# Side chains at the interface of a minibinder and acyloxyacyl hydrolase

An aspartate stands out on the strands of this target, acyloxyacyl hydrolase from Pseudomonadota: it is an acidic residue with isoleucine, phenylalanine and leucine for neighbours. Across this surface lies a 68-residue minibinder with two helices. All structures and effects on binding described here come from computation, and none has been measured.

Target sequence: MAALTLALVGLQHAHAMDVTIGVGQSSESEMVYRLGLQWDFQRSWWETSTGRLTGYWDTAYSYWQGDQTSSNHSLSLSPVFVYEFAGERFRPYIEAGIGVAAFADTEIEDRDLGSSFQFEDRLGLGVRFGADQDLGLRVIHYSNAGLKNPNDGVEVYSLYYRMGF

Starting binder sequence: DIPVLVRATHAYMFFSLRAFIMHDPDDEDGLDDEEKEEARKAEAAHLAKLLKLTLDLAAYMFTHDQRQ

In silico complex, binder last:
């Protein structure tokens, strides 16, 4: 919590941030709603006529609605690489990232996460359009990578929308 | 041990990316043009490794059942 809070404050002071909203289902078919903030790296690499590599820091709160168990909550922080293809109106992209998360409860339906701490790994694709908008599909995997047993893990499959200010 | 490797790779990626993103070689004081170019080449090589590790880790995590 404190380390995540400090990271967020530092990123906010350095860069403008974008807001994201996500809706999806977990691998246990419960609804998951995500409210996030993204800070662009403001760096790019491998710039060619095809596209460029860039990325963002993502921090988010997720609400896990629960069906057989009570609702759950998580906070996450992840750096994410984005390869953005060149385009005027529509700029397709793919993304991959890794990071960390903390869950309020280690139970999600029939799964036992084992620990509040989880690694967060994502793959996604989407399209950037307009000045500051993005619509995409994302799959996220949570696992404690054997820090504590059990380590059932959980995945989320979501649609997300990003708007910059 | 695969779980240990996964954890170590996450830690390595997190700290390395933080350093690279927060530090732009072109902004570093005290370097001449040749030194800045060498730093950019080193950064690009390291970035390629970080990206490959990120993709390999993600592919592994999504394709392996980790229930215990």
């Amino acid at each position: 919590m404190a380390a995540l809070t400090l990271a967020l404050v530092g990123l906010q002071h350095a860069h403008a941030m974008d807001v994201t909203i996500g809706v999806g289902q977990s691998s246990e078919s419960e609804m998951v709603y995500r409210l996030g903030l993204q800070w662009d790296f403001q760096r790019s690499w491998w710039e060619t006529s095809t596209g460029r590599l860039t990325g963002y820091w993502d921090t988010a709160y997720s609400y896990w609605q629960g069906d057989q168990t009570s609702s759950n909550h998580s906070l996450s922080l992840s750096p994410v690489f984005v390869y953005e293809f060149a385009g005027e109106r529509f700029r397709p992209y793919i993304e991959a990232g890794i990071g960390v998360a903390a869950f309020a409860d280690t139970e999600i339906e029939d799964r036992d996460l084992g620990s509040s701490f989880q690694f967060e790994d994502r793959l996604g694709l989407g399209v950037r359009f307009g000045a500051d908008q993005d619509l995409g599909l994302r799959v996220i995997h949570y696992s404690n990578a054997g820090l504590k047993n059990p380590n059932d893990g959980v995945e989320v499959y979501s649609l997300y929308y990003r708007m910059g200010f | 041990d695969i779980p240990v490797l996964v954890r170590a790779t996450h830690a390595y990626m997190f700290f390395s990316l933080r350093a690279f993103i927060m530090h732009d070689p072109d902004d570093e004081d005290g370097l001449d043009d040749e030194e800045k170019e060498e730093a950019r080449k080193a950064e690009a090589a390291h970035l390629a490794k970080l990206l490959k590790l990120t993709l390999d880790l993600a592919a592994y995590m999504f394709t392996h059942d980790q229930r215990q």

The aspartate is target D121. To one side of it the site runs through target I98 and F81 to a patch of aromatic residues and R43, and to the other it reaches target H141, S143 and the adjoining loops. Each candidate is compared with the parent sequence, meaning the best design so far. All substitutions are in the binder.

## 1. M61Q

M61Q is predicted to be tolerated, and the parent sequence stays as it is. Binder M61, in the second helix, rests against target H141. Glutamine keeps that contact, adds a backbone hydrogen bond with the same residue, and hydrogen-bonds to target D121 and S143. The new bonds bring no clear gain, perhaps because an amide must give up bonds to water in order to make them.

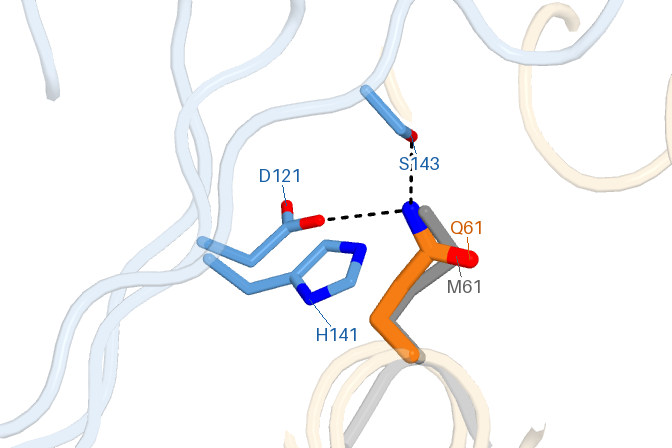
Binder substitution M61Q, with the old side chain in gray, the new one in orange, and target D121, H141 and S143 in blue. Here and below, any dashes link polar atoms that lie close in one sampled model; the text follows the consensus of the predictions, so the two can differ.

## 2. D24R

With D24R, predicted binding is weaker. Binder D24 lies in the loop between the helices and forms a salt bridge with target R43. The variant cannot be placed reliably on the target, so its contacts are unknown. A reasonable inference is that a positive side chain beside the target arginine turns attraction into repulsion.

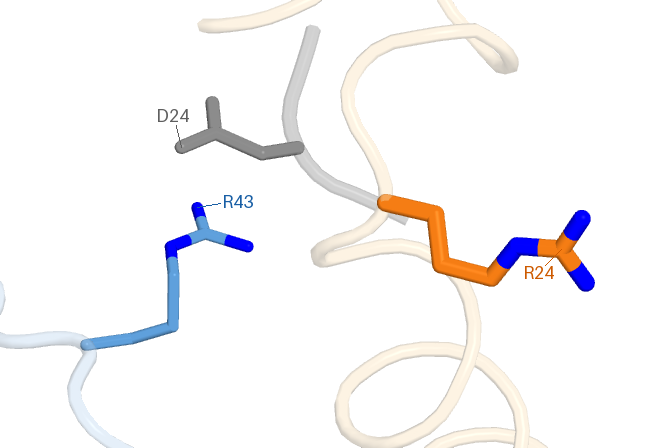
D24R and target R43, with the variant laid onto the parent's pose.

## 3. R18D/L55G

The R18D/L55G candidate is predicted to bind more weakly. In the parent, R18 of the first helix lies against target W57, while L55 of the second only grazes target A96. No dependable bound arrangement emerges for the variant. Aspartate offers little surface to a tryptophan ring, and glycine tends to destabilize a helix, so either substitution could be responsible.

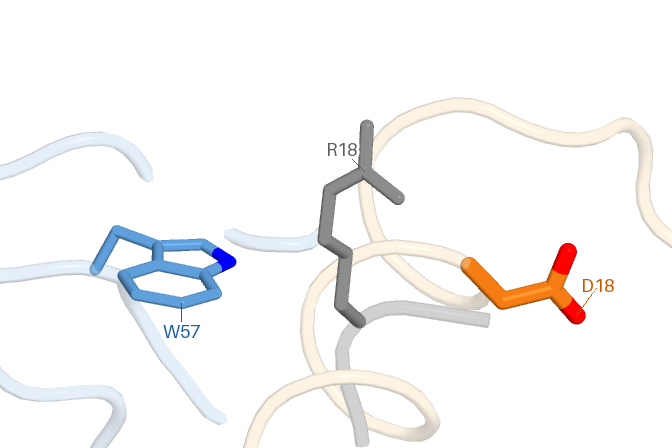
R18D shown with target W57.

## 4. H10F/T54Y

Together, H10F/T54Y are predicted to be damaging. Binder H10, in the first helix, touches target I98 and F119 and hydrogen-bonds to D121. Binder T54, in the second, sits over target A96 and G97. The variant's placement is uncertain. Phenylalanine cannot make the histidine's hydrogen bond, and tyrosine may be too large for the threonine's space, but this candidate cannot separate those effects.

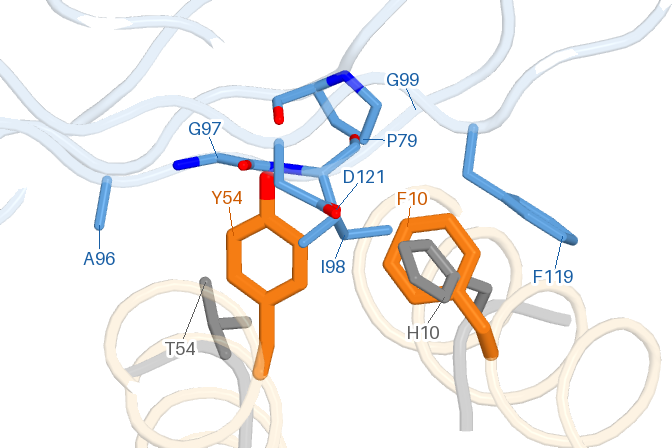
H10F/T54Y laid onto the parent's pose, with target P79, A96, G97, I98, G99, F119 and D121.

## 5. T54K

Predicted binding is weaker for T54K. The compact threonine lies close against the target strand at A96 and G97, whereas the lysine variant finds no convincing position. A long, charged side chain probably fits poorly where helix and strand come so close, and burying its charge would be costly.

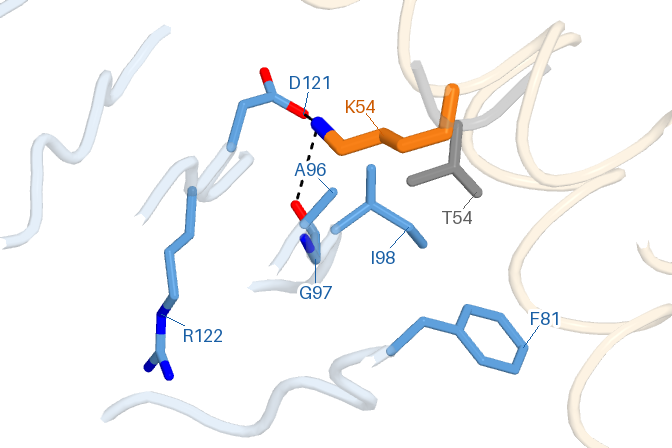
T54K among target F81, A96, G97, I98, D121 and R122.

## 6. A44E

A44E is predicted to be advantageous and enters the parent sequence. Alanine at this position in the second helix has no consistent contact with the target, and glutamate only brushes target W46. So light a touch does not explain the gain.

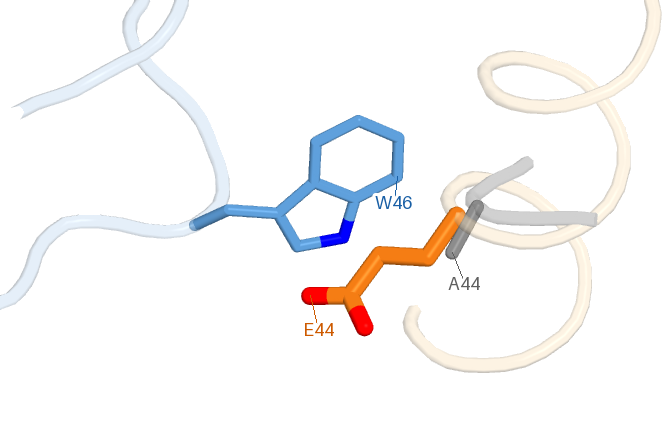
A44E beside target W46.

## 7. Q66D

The Q66D candidate is predicted to bind more tightly, so the parent sequence now carries A44E/Q66D. Binder Q66, in the tail after the second helix, has no lasting partner on the target. Aspartate hydrogen-bonds to target H141 and S143 and settles against N151 and G153.

Its neighbours adjust too: binder D65 gives up its hydrogen bond to target S143, and binder R67 gains a salt bridge with target D152. The short carboxylate appears to fasten the tail to this polar edge of the site.

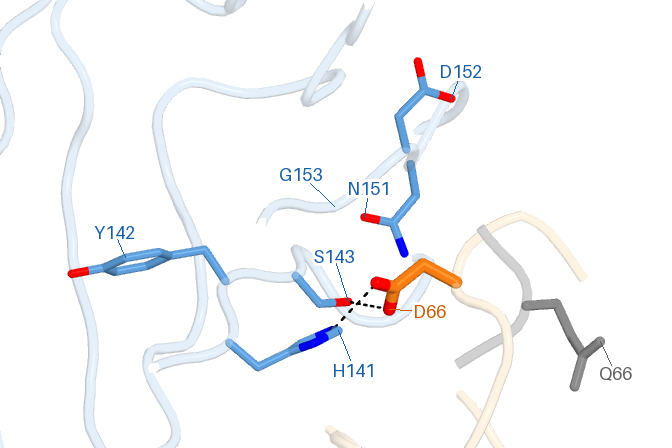
Q66D with target H141, Y142, S143, N151, D152 and G153.

## 8. R7E

R7E makes predicted binding weaker. Binder R7, early in the first helix, lies along target F119, A145 and L147 and hydrogen-bonds to the backbone of A145 and G146. Glutamate makes no stable contact, and the binder moves. Its V6 and H10 lose packing, while its I2 meets target L147 and its L5 and T9 meet target F119.

Arginine can donate hydrogen bonds to backbone carbonyls and a carboxylate cannot, which likely explains why this end of the helix slips.

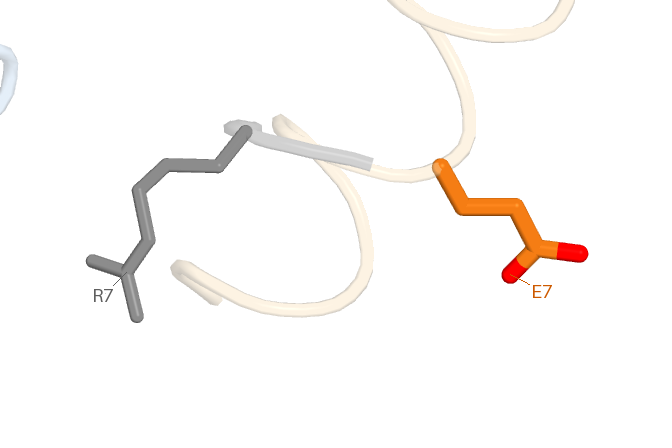
R7E, with the old binder laid onto the new pose and no target residue near enough to draw.

## 9. R18T/D66N

Predicted binding is about the same with R18T/D66N, and the pair is not carried forward. Threonine touches target W57 as arginine did. Asparagine keeps the hydrogen bond to target H141 and makes another to the backbone of N151, while binder D65 takes up bonds to target H141 and S143.

Binder R67 loses its salt bridge with target D152 but also escapes the like charge of target R111. These exchanges may roughly cancel, although the separate effect of each substitution is unknown.

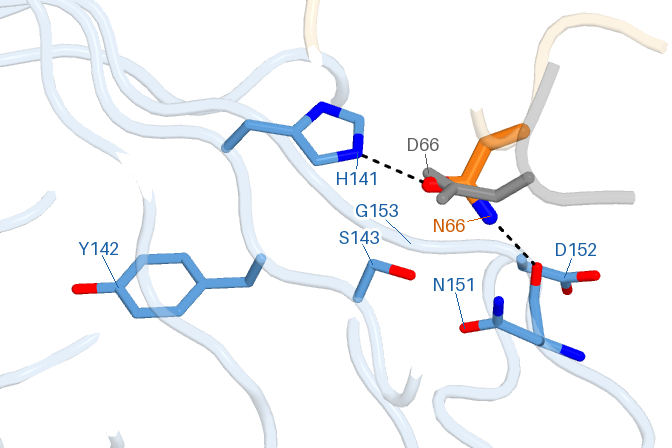
D66N with target H141, Y142, S143, N151, D152 and G153.

## 10. M61S

M61S leaves predicted binding essentially unchanged, and the parent sequence keeps methionine. In this parent, M61 contacts target D121 and H141 and has a backbone hydrogen bond with the latter. Serine preserves all of this and adds a hydrogen bond to target D121, while the salt bridge from binder R67 to target D152 disappears. Taken with M61Q, the result suggests that position 61 does not need a long hydrophobic side chain.

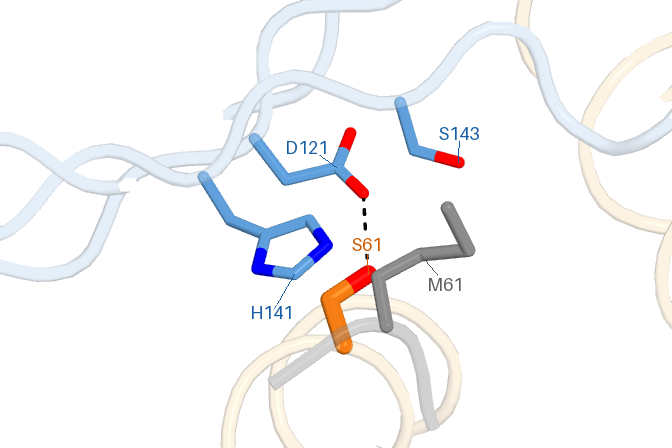
M61S near target D121, H141 and S143.

## 11. D24K

D24K is predicted to be damaging. In the current parent, D24 lies against target R43, though without the earlier salt bridge. Lysine scarcely reaches that arginine, and the binder shifts, so that even its distant V6 and R7 lose contacts with target A145 and F119. Both positive residues tried at position 24 fare worse than aspartate, which is consistent with repulsion from target R43.

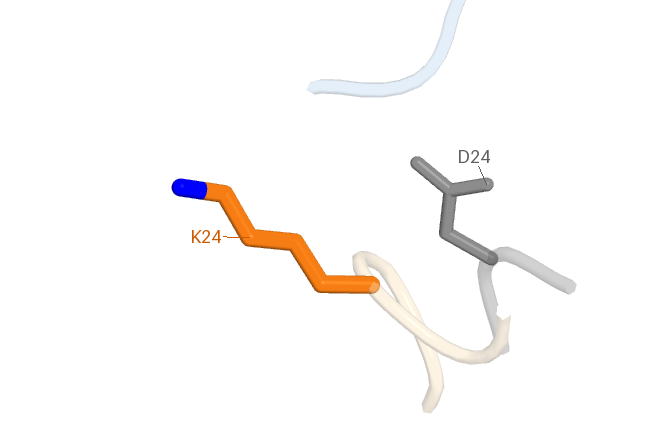
D24K, with the old binder overlaid on the new pose and no target residue within drawing distance.

## 12. I21F

The binder carrying I21F is predicted to bind more weakly. Binder I21, near the end of the first helix, contacts target F41. Phenylalanine finds no steady partner, and the binder repositions, again at the expense of contacts made by its V6 and R7. Both side chains are hydrophobic, so shape is the likely issue: a rigid ring may not fit where a branched chain does.

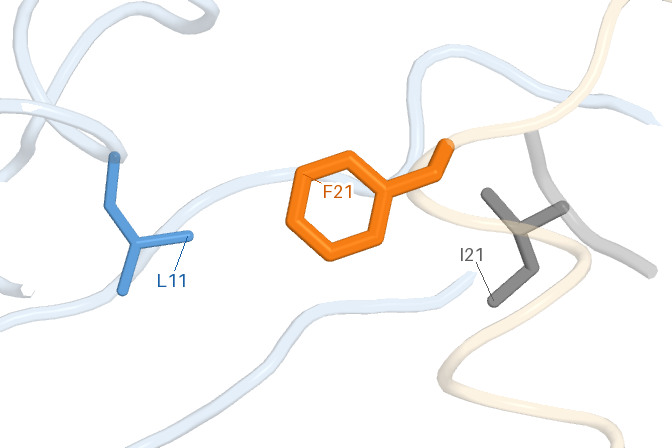
I21F and target L11, with the old binder laid onto the new pose.

## 13. V6D/L50K

With V6D/L50K, predicted binding is far weaker. Binder V6, in the first helix, rests on target A145, and L50, in the second, lightly touches target F81. The variant has no trustworthy bound model. Each substitution puts a charge next to nonpolar target surface, a plausible cost, but the loss cannot be assigned to either alone.

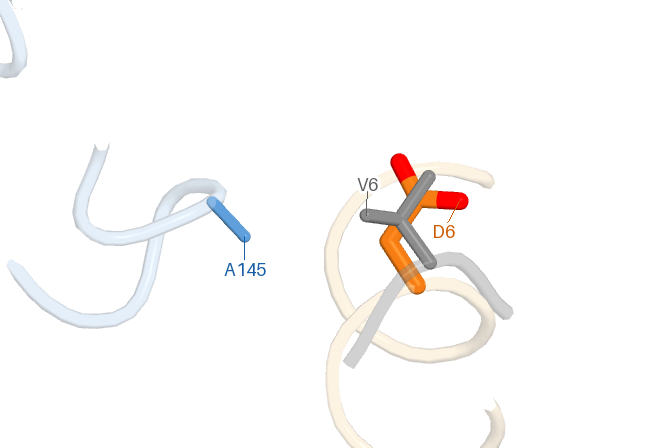
V6D beside target A145.

## 14. H10F

On its own, H10F is predicted to be severely damaging. The parent's histidine both packs against target I98 and F119 and hydrogen-bonds to D121, whereas the variant cannot be positioned with confidence. Phenylalanine keeps an aromatic ring but has no polar atoms, so it may cover the target aspartate without giving it a partner. This substitution could account for the loss in candidate 4, although that candidate had a different parent and a smaller decline.

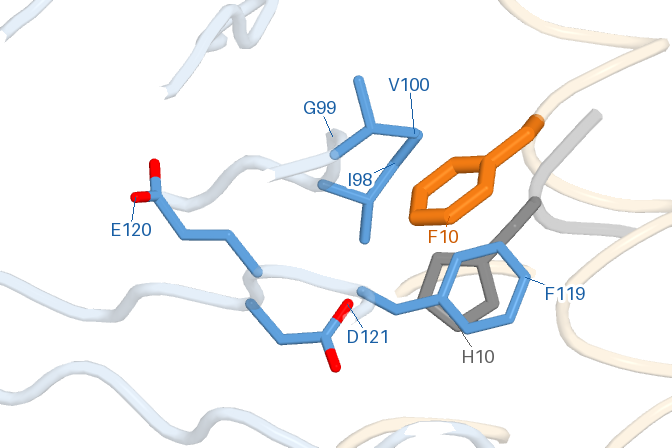
H10F laid onto the parent's pose, with target I98, G99, V100, F119, E120 and D121.

## 15. L57Y

The L57Y candidate is predicted to bind much more weakly. Binder L57, in the second helix, lies on target I98. Tyrosine retains that contact and reaches target D121 with a hydrogen bond. However, binder H10 loses its own bond to that aspartate, and binder R7 and F14 lose packing against target A145 and P79, respectively.

The larger side chain seems to compete with the histidine and disturb the first helix. A new hydrogen bond has to be weighed against whatever it displaces.

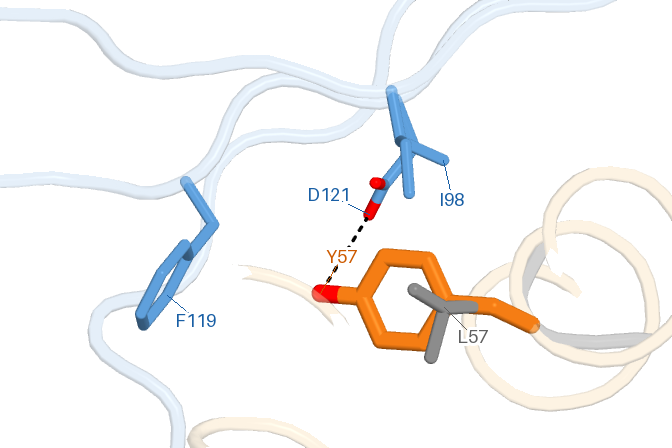
L57Y with target I98, F119 and D121.

## 16. F62N

Predicted binding is weaker after F62N. Binder F62, late in the second helix, covers a broad patch comprising target D121, R122, L123, V139, I140, H141 and E155. Asparagine only hydrogen-bonds to target D121 and touches H141. The binder shifts, gaining some contacts elsewhere while its R7 loses hold of target A145 and L147. A small amide probably cannot replace the surface that the ring buries.

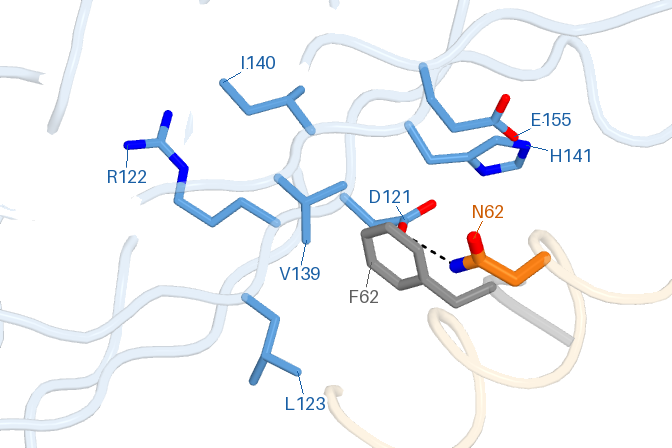
F62N with target D121, R122, L123, V139, I140, H141 and E155.

## 17. D66L

D66L is predicted to be damaging. Leucine cannot reproduce the aspartate's hydrogen bonds to target H141 and S143, and it leans on target A145 instead. Binder R67 trades its salt bridge with target D152 for a bond to that residue's backbone, and binder F62 loses contact with target E155. Alongside the glutamine and asparagine variants, this points to a preference for a short polar side chain at position 66.

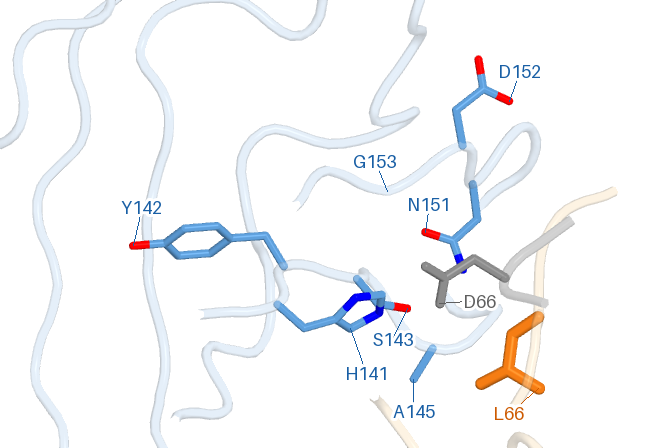
D66L with target H141, Y142, S143, A145, N151, D152 and G153.

## 18. M13L/R18T

With M13L/R18T, predicted binding is stronger, and both substitutions join the parent sequence. These first-helix positions keep their partners, L13 touching target I98 and T18 touching target W57. Elsewhere, binder I21, L51 and T54 gain contacts with target F81, L53 and I98, respectively. Binder H10 leaves target I98, and binder F14 leaves target W57 and L77.

The hydrophobic face may settle into a better fit, though the contacts give no clear reason. R18T also appeared in the tolerated pair of candidate 9, but neither substitution is tested alone, so the credit belongs to the combination.

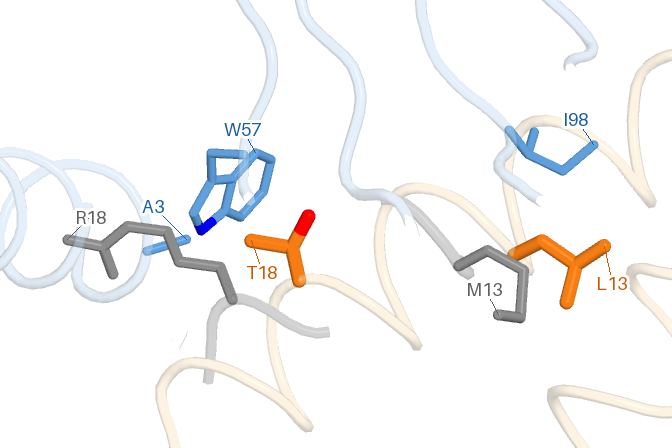
M13L/R18T with target A3, W57 and I98.

## The best design and what the target asks of a binder

The best design overall is candidate 18, which carries M13L/R18T/A44E/Q66D. It is predicted to bind far more tightly than the starting sequence, and its interface is modelled with confidence.

Final binder sequence: DIPVLVRATHAYLFFSLTAFIMHDPDDEDGLDDEEKEEARKAEEAHLAKLLKLTLDLAAYMFTHDDRQ

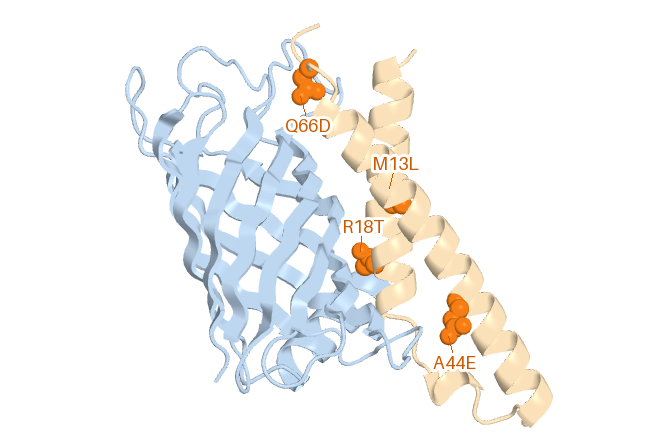
The whole final complex, with the target in pale blue, the binder in pale orange, and the side chains of M13L/R18T/A44E/Q66D as orange spheres.

Around target D121, the predictions favor histidine at binder position 10, which combines packing with a hydrogen bond, along with leucine at 57 and a broad phenylalanine ring at 62. Position 61 is permissive, accepting methionine, glutamine or serine. At the neighbouring edge, they favor arginine at 7 to bond with the target loop's backbone, and a short polar residue such as aspartate at 66 to meet target H141 and S143.

Much of the remaining modelled interface is nonpolar. Binder L13 and T54 lie on target I98, while binder L17, I21, L47 and L51 gather around target F81 and its aromatic neighbours, although positions 17, 47 and 51 are never varied. Threonine at 18 is favored in company with leucine at 13, and glutamate at 44 is favored for reasons the contacts leave unclear.

The predictions argue against a positive charge at binder position 24 or 54, a negative one at 7, leucine at 66, phenylalanine at 10, and bulky rings at 21 or 57. They also disfavor charging positions 6 and 50 together. Finally, a new hydrogen bond to target D121 from position 57, 61 or 62 brings no predicted gain in any candidate, which suggests preserving the histidine's bond and the packing around it.